Fitting an antibody Fv to a Thiohalobacter histidine kinase

A phenylalanine on one of the target's helices offers a broad, oily ring to an approaching antibody, with polar and charged side chains nearby. The target is a signal transduction histidine kinase from Thiohalobacter, possibly just one domain of it. Every structure and binding effect here is computed, and nothing has been measured.

Target sequence: MNRPSTNTAVTAEHPHRDVLEAALMYLMTRYTQKPCPGLARGIMHHLQMLLAHPDLADSPVDRSAYESLLNDWGLIAFEHNCPVHAAGAAGQSMH

Starting Fv: VH: EVQLVESGGGLVQPGGSLRLSCAASGFTISDYVIHWVRQAPGKGLEWVASINPRLGLKYYADSVKGRFTISADTSKNTAYLQMNSLRAEDTAVYYCARDGWFNPYYTEYDEYYWGQGTLVTVSS VL: DIQMTQSPSSLSASVGDRVTITCRASQSIGRNLAWYQQKPGKAPKLLIYSATSLQSGVPSRFSGSRSGTDFTLTISSLQPEDFATYYCQQLQFSSMRLTFGQGTKVEIK

Modelled complex:
Amino acid sequence: MNRPSTNTAVTAEHPHRDVLEAALMYLMTRYTQKPCPGLARGIMHHLQMLLAHPDLADSPVDRSAYESLLNDWGLIAFEHNCPVHAAGAAGQSMH
Amino acid sequence: EVQLVESGGGLVQPGGSLRLSCAASGFTISDYVIHWVRQAPGKGLEWVASINPRLGLKYYADSVKGRFTISADTSKNTAYLQMNSLRAEDTAVYYCARDGWFNPYYTEYDEYYWGQGTLVTVSS
Amino acid sequence: DIQMTQSPSSLSASVGDRVTITCRASQSIGRNLAWYQQKPGKAPKLLIYSATSLQSGVPSRFSGSRSGTDFTLTISSLQPEDFATYYCQQLQFSSMRLTFGQGTKVEIK
């Protein structure tokens, strides 16, 4: 039986790498259509999930690419000063 | 109320080991990034290590890499810093801190919180 | 790695003075900068986050500003409780690394 609390928002404890990468590309595309802080932070969360994924343990080039993206998206997310949306948008397009 | 309480500091000989604890209350440690930051007597703040407990991501300053291990026990809501092969230059007050950026709500910011610090003295 | 260059290293001022402290990042960090106050024997206390946002409970005499990679903490009218050491801090997202300026000690004149 799978662990309970940390996985309540997701059906599996470790989403498959391909699923995370597809979600990442989807979120990045959505960001180009409608930039918002919640999408940028969701993108960062998926990048962290990829960096933590067991399949990347042997992939130093892929890890380096995701680390660079995480820094880039962190800067993008910090450039949004959006007091009206401080609590909003986050999580709405996380998949 | 959000609190972080460090413990486990003390006097140790060079080459010795200590384990520091950072007990969190008022929030769930696995929802945040936790940092260890140290301050040598009369000196500035120096980052030591960070952990994302939910994802198991861990990062270390070059000066401690290979000697220190950061960890978390989510059932005890506590982060740890295992310090091995201690040197005189590791003498410092060690703080743990909750990061404000990496938060479970994906808001622009949540509050940063710091513990009171615990003193580690490495002396022969 | 990103370096934070903080200036001055110390300054002397009188109650009521306007005090400015500067940090420069070695490369673009957006608004990813915080300011802390630290008194002897105490943990750092957050004053400003995201370069310009005042932390809850911090007096309005504290403000932060940004111009490119240059960041400034201003105390509009120095109070006796403001004599402390101040640090800027940046978070590097890929490594969750914190980088601190070397600190500015504000002393009574």

Numbering runs sequentially along each chain. Antibody residues are marked VH or VL, and unmarked residues belong to the target. Each step makes mutations in the template, the best design so far, and is compared with it.

At the start, VH Trp101, VL Asn32 and VL Phe93 gather around the target's Phe78. VH Leu55 and VH Leu57 cover the area around Gln48, while VH Tyr106 lies against Arg41, His45 and Met94.

What does VL p.Phe93His/p.Ser94Thr do? VL Phe93 rests on Met44, Leu70, Gly74 and Phe78, VL Ser94 touches Glu67, and both hydrogen-bond to Asn71.

Result: The pair is predicted to diminish binding sharply, so the starting design remains the template. No reliable binding position emerges. Histidine may be too polar for this oily patch, though the threonine could share the blame.

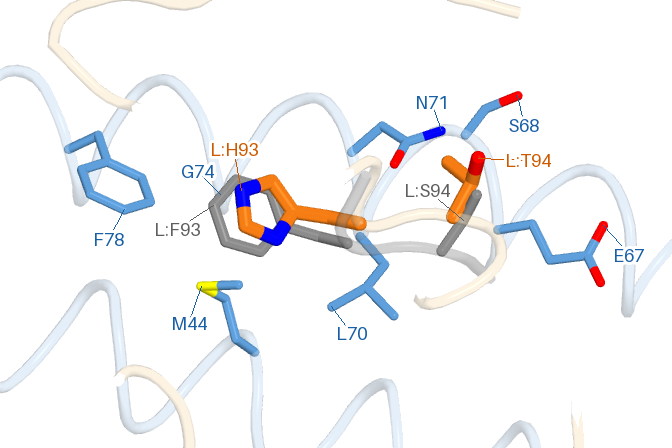
VL p.Phe93His/p.Ser94Thr is laid onto the earlier pose near Met44, Asn71 and Phe78, with old side chains gray, new ones orange and target residues blue. Throughout, dashed lines are the polar contacts of just the one model drawn; the discussion ignores those that don't recur across predictions.

How does VH p.Asn52Arg/p.Pro104Asp fare? VH Asn52 only grazes Gln48, and VH Pro104 has no lasting target contact.

Result: These mutations are predicted to boost binding, and both enter the template. VH Arg52 hydrogen-bonds to Gln48, plausibly thanks to its longer reach, and VH Asp104 brushes His45. The Fv shifts, bringing VH Phe102 onto Met44 and VH Tyr106 onto Gly42, while VL Phe93 loses its bond to Asn71. Neither mutation can claim the gain alone.

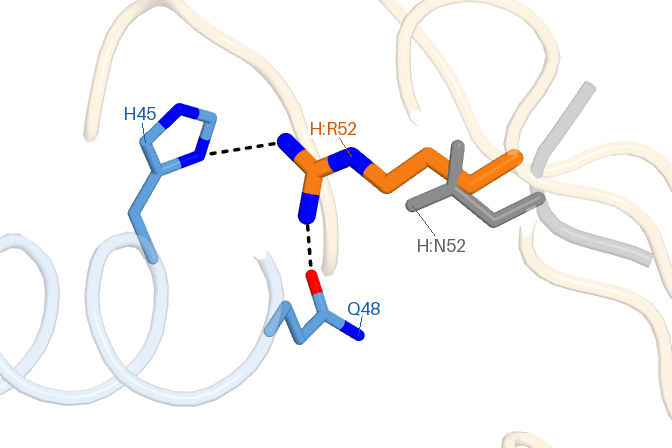
VH p.Asn52Arg is shown with His45 and Gln48.

What follows from VH p.Leu55Arg/p.Leu57Ile? VH Leu55 lies against Gln48 and Met49, and VH Leu57 against Gln48, Leu51 and Ala52.

Result: A strong destabilization of the complex is predicted, and the template stays. The variant cannot be placed with confidence. A charge beside Met49, or isoleucine's branching near the backbone, may spoil a largely nonpolar fit.

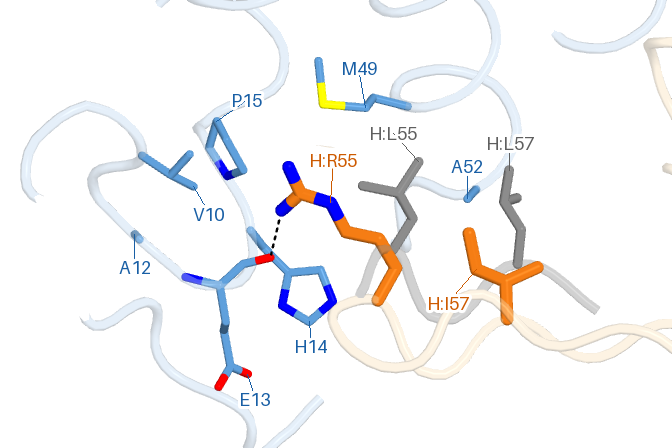
VH p.Leu55Arg/p.Leu57Ile is shown with Met49, Ala52 and target residues near the N-terminus, including His14.

What about VH p.Tyr109Asn/p.Asp110Tyr? Neither old residue, both in CDR-H3, touches the target consistently.

Result: The change is predicted to stabilize the complex and is carried forward. VH Tyr110 settles against Phe78 and Asn81, while VH Asn109 just reaches Arg41. An aromatic ring probably suits Phe78 better than a carboxylate does, although the mutations are not tested separately.

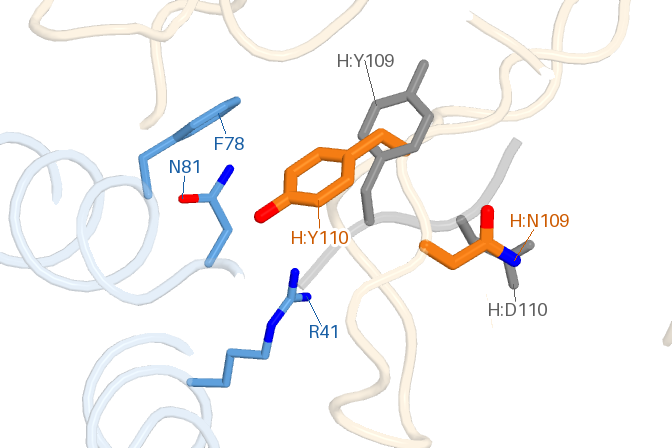
VH p.Tyr109Asn/p.Asp110Tyr is shown with Arg41, Phe78 and Asn81, the old binder laid onto the new pose.

Does VL p.Ser95Thr matter? The serine, in CDR-L3, makes no steady contact with the target.

Result: This added methyl group is predicted to boost binding, and it joins the template. VL Thr95 only skims Glu67, but VH Tyr59 now leans on Glu67 and hydrogen-bonds to it and to Arg63. The benefit may therefore be indirect, with threonine helping to position the neighboring loops.

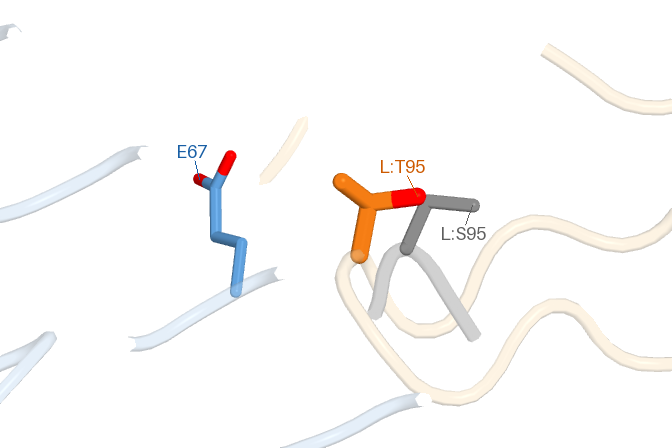
VL p.Ser95Thr is shown with Glu67.

What happens with VH p.Tyr59Gly and VL p.Arg31Lys? VH Tyr59 bonds to Arg63 and Glu67. VL Arg31 rests on Phe78 and holds Glu79 through a salt bridge and a backbone hydrogen bond.

Result: Together they are predicted to diminish binding greatly, and neither is kept. VH Gly59 has no steady contact, and VL Lys31 trades Phe78 and Glu79 for a hydrogen bond to Asn81. Lysine keeps the charge but lacks arginine's flat guanidinium group, which may matter here. Either loss could be costly.

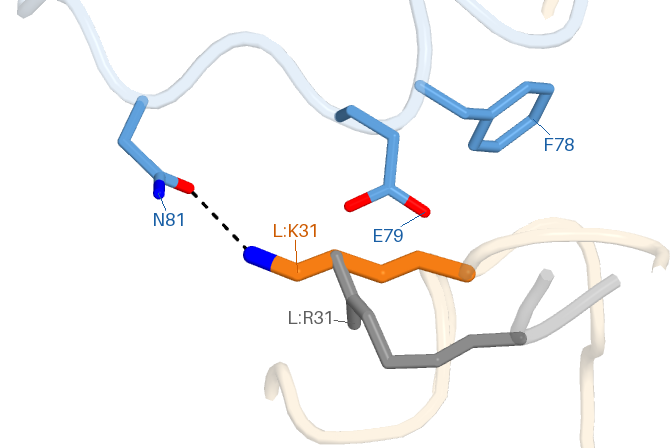
VL p.Arg31Lys is shown with Phe78, Glu79 and Asn81.

What if VH p.Asp104Pro/p.Tyr110Asp restores the starting residues at these positions? In the template, VH Asp104 lightly touches His45, Ser93, Met94 and His95, and VH Tyr110 sits against Phe78.

Result: The reversal is predicted to destabilize the complex severely, leaving the template as it is. VH Pro104 rests on His45, but VH Asp110 makes no stable contact. The Fv moves, and VH Trp101 leaves Met44. This is consistent with a useful ring at VH 110, without isolating it.

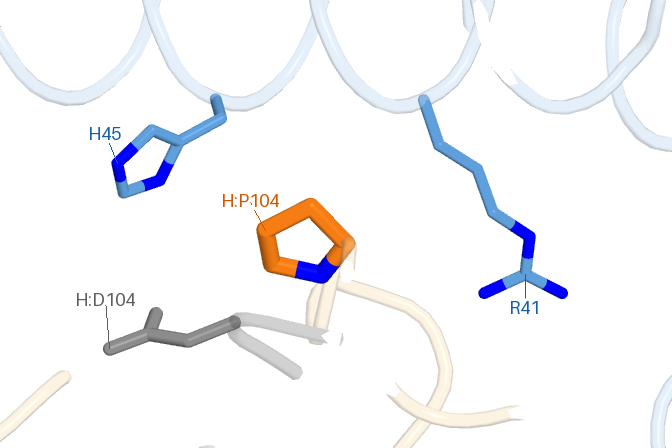
VH p.Asp104Pro is shown with Arg41 and His45, the old binder laid onto the new pose.

How does the Fv respond to VH p.Leu57Met/p.Asp104Glu? VH Leu57 covers Gln48, Leu51 and Ala52, and VH Asp104 skims His45 and the target's C-terminal tail.

Result: Despite the similar chemistry, the pair is predicted to diminish binding markedly and is set aside. VH Met57 misses Leu51, VH Glu104 grazes only His45, and a shifted pose separates VH Tyr59 from Arg63 and Glu67. Side-chain shape and length seem to count.

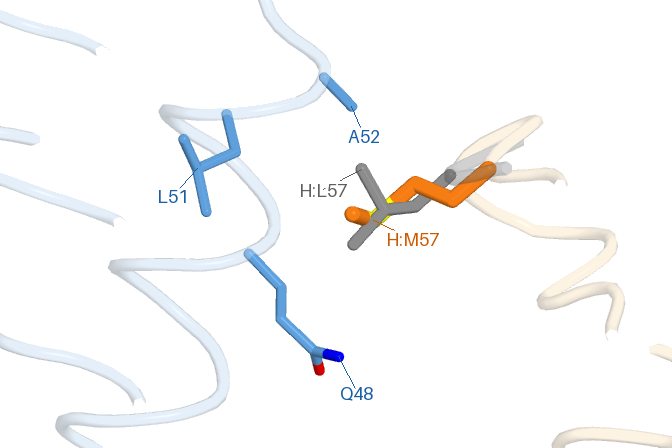
VH p.Leu57Met is shown with Gln48, Leu51 and Ala52.

What is the effect of VL p.Gln92Tyr? The glutamine has no persistent contact with the target.

Result: This lone mutation is predicted to destabilize the complex greatly, so glutamine stays. VL Tyr92 makes only glancing contact with Asn71, the Fv shifts, and VH Tyr59 loses Glu67. The bulky ring may displace CDR-L3 while offering little in return.

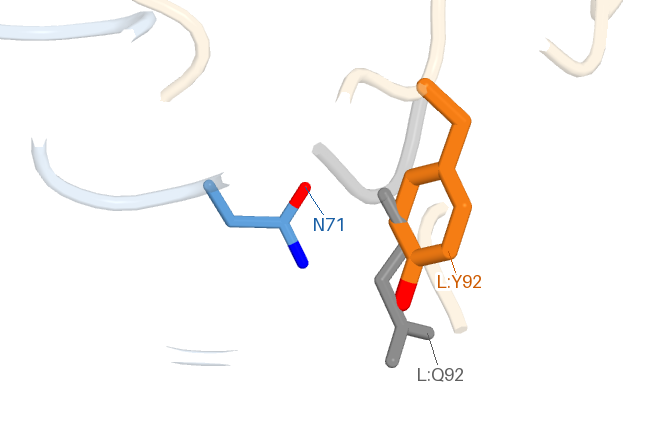
VL p.Gln92Tyr is shown with Asn71.

What comes of VH p.Tyr59Lys with VL p.Ser94Gly? Both old residues touch Glu67, and the tyrosine hydrogen-bonds to it and to Arg63.

Result: The combination is predicted to diminish binding and is not adopted. VH Lys59 forms a salt bridge with Glu67, and VL Gly94 makes a backbone hydrogen bond to Asn71. These apparently fail to replace the lost packing and the link to Arg63.

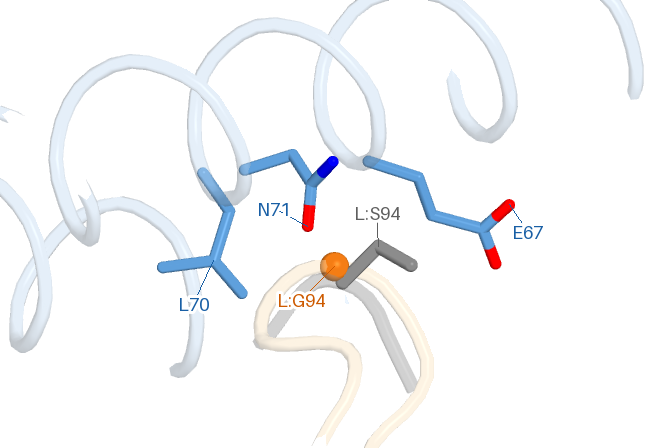
VL p.Ser94Gly is shown with Glu67, Leu70 and Asn71.

Where do VH p.Asp104Gly and VL p.Phe93Pro lead? VH Asp104 brushes His45 and the tail, while VL Phe93 now fits against Met44, Gly74, Leu75 and Phe78.

Result: They are predicted to destabilize the complex substantially, and the template holds. VH Gly104 loses touch with the target, and VL Pro93 reaches only Leu70 and Phe78. The pose changes, detaching VH Tyr59. Proline is probably too small to fill the phenylalanine's place, though glycine may also loosen CDR-H3.

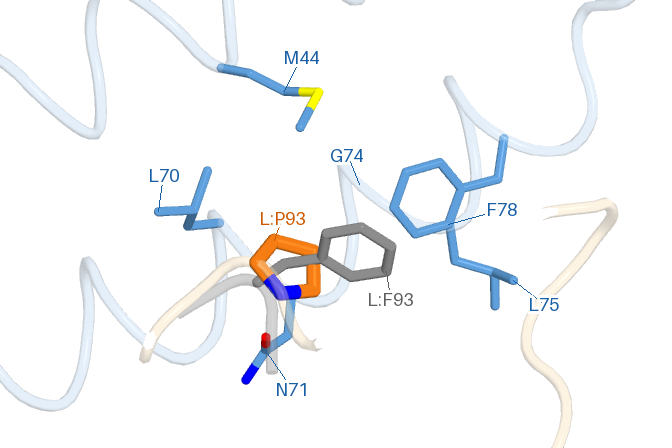
VL p.Phe93Pro is shown with Met44, Leu70, Gly74, Leu75 and Phe78.

What does VH p.Asp104Pro/p.Thr107Asp bring? VH Asp104 has its light contacts around His45, and VH Thr107 makes a backbone hydrogen bond with Arg41.

Result: Binding is predicted to diminish, so both mutations are dropped. Neither new residue holds a target contact, even though aspartate might have paired with Arg41. VH Trp101 also loses Met44 and VH Tyr106 loses Gly42, suggesting a subtly reshaped loop.

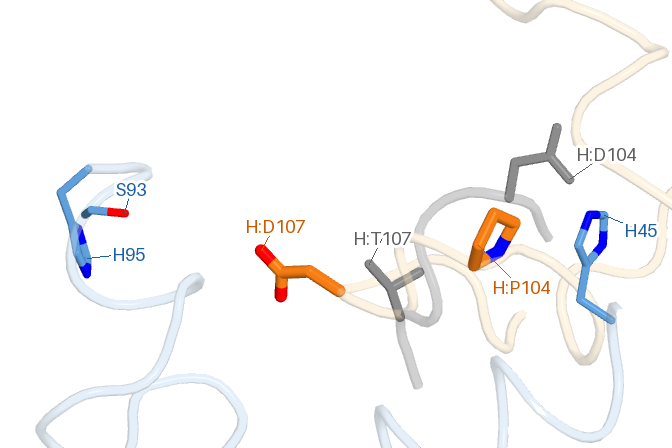
VH p.Asp104Pro/p.Thr107Asp is shown with His45, Ser93 and His95.

How do VH p.Leu55His and VL p.Phe93Ser perform? The leucine meets Gln48 and Met49, and the phenylalanine spans Met44, Gly74, Leu75 and Phe78.

Result: The prediction is a much less stable complex, and the template is unchanged. The model finds no dependable arrangement. Both mutations put polar groups where hydrophobic ones sat, a likely cost at either site.

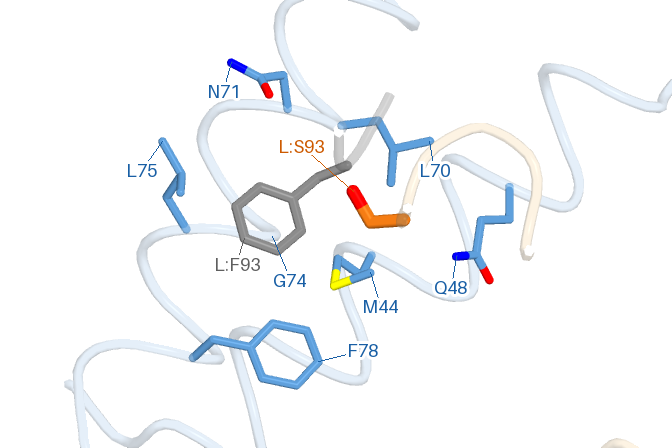
VL p.Phe93Ser is shown with Met44, Gly74, Leu75 and Phe78.

What happens when VH p.Tyr59Val accompanies VL p.Arg31Lys? The tyrosine links Arg63 and Glu67, and the arginine engages Phe78 and Glu79.

Result: This pairing is predicted to diminish binding steeply and is discarded. Its placement is too uncertain to read contacts from. Valine cannot supply tyrosine's side-chain hydrogen bonds, but the lysine's share of the loss remains unknown.

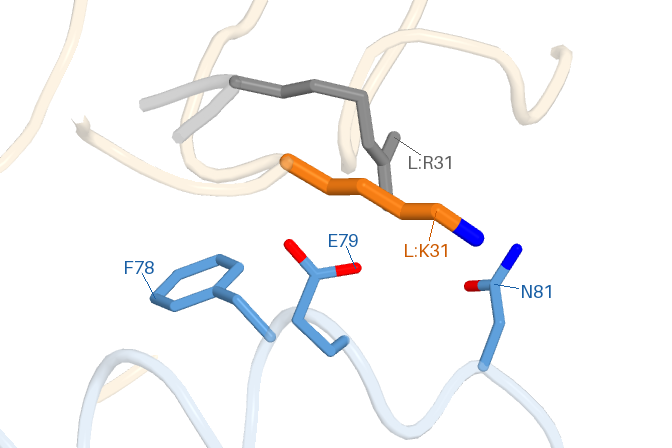
VL p.Arg31Lys is shown with Phe78, Glu79 and Asn81.

What about VH p.Asp104Glu with VL p.Gly30Met? VH Asp104 skims His45 and the tail, and VL Gly30 lies at the fringe of Leu75 and Glu79.

Result: The pair is predicted to destabilize the complex, and neither mutation is retained. VL Met30 rests against Glu79, while VH Glu104 keeps only a faint contact with His45. The contacts do not clearly explain the decline.

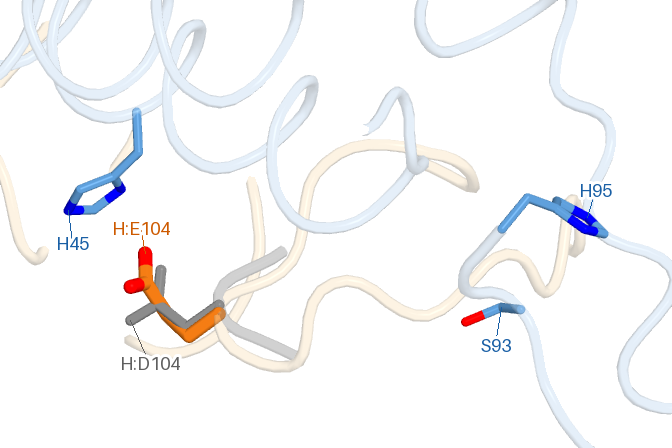
VH p.Asp104Glu is shown with His45, Ser93 and His95.

What do VH p.Tyr59Gln and VL p.Ser94Asp do? VH Tyr59 bonds to Arg63 and Glu67, and VL Ser94 sits against Glu67.

Result: They are predicted to diminish binding heavily, and the template stands. No trustworthy pose appears. Aspartate may repel Glu67, and glutamine lacks tyrosine's ring and reach.

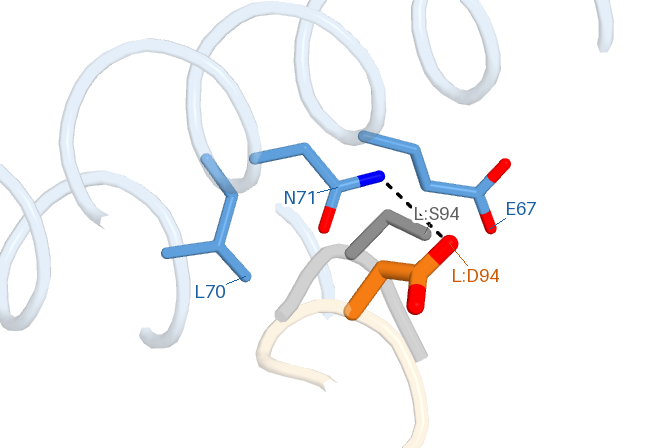
VL p.Ser94Asp is shown with Glu67, Leu70 and Asn71.

The best design is the template reached at step 5, carrying VH p.Asn52Arg/p.Pro104Asp/p.Tyr109Asn/p.Asp110Tyr and VL p.Ser95Thr. It is predicted to bind far better than the starting Fv, with a confidently modelled interface.

Final Fv: VH: EVQLVESGGGLVQPGGSLRLSCAASGFTISDYVIHWVRQAPGKGLEWVASIRPRLGLKYYADSVKGRFTISADTSKNTAYLQMNSLRAEDTAVYYCARDGWFNDYYTENYEYYWGQGTLVTVSS VL: DIQMTQSPSSLSASVGDRVTITCRASQSIGRNLAWYQQKPGKAPKLLIYSATSLQSGVPSRFSGSRSGTDFTLTISSLQPEDFATYYCQQLQFSTMRLTFGQGTKVEIK

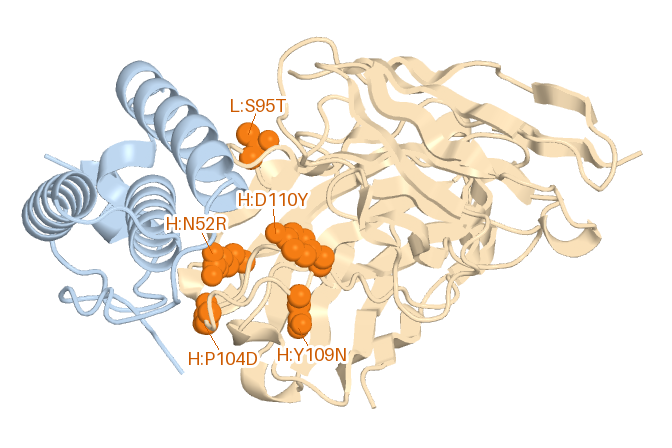
The final complex shows the target in pale blue and the binder in pale orange, with side chains that differ from the start as orange spheres.

The predictions favor a binder that surrounds Phe78 with aromatic rings, here VH Trp101, VH Tyr110 and VL Phe93, and with VL Arg31, which also pairs with Glu79. Around Gln48 they favor leucines at VH 55 and 57 and a long hydrogen-bond donor at VH 52. VH Phe102 and VH Tyr106 cover the helix from Arg41 to Gln48, VH Thr107 bonds to Arg41, and a tyrosine at VH 59 serves both Arg63 and Glu67. At the margins, the preferred residues are aspartate at VH 104, serine at VL 94 and threonine at VL 95.

The predictions argue against a bulky ring at VL 92, small or polar replacements for VL Phe93, polar residues at VH 55, and an acid facing Glu67. Most of these lessons come from paired mutations, so individual preferences are tentative. Only VL 92 and VL 95 are tested alone, and both suggest that a residue with little target contact can influence how the rest of the interface fits.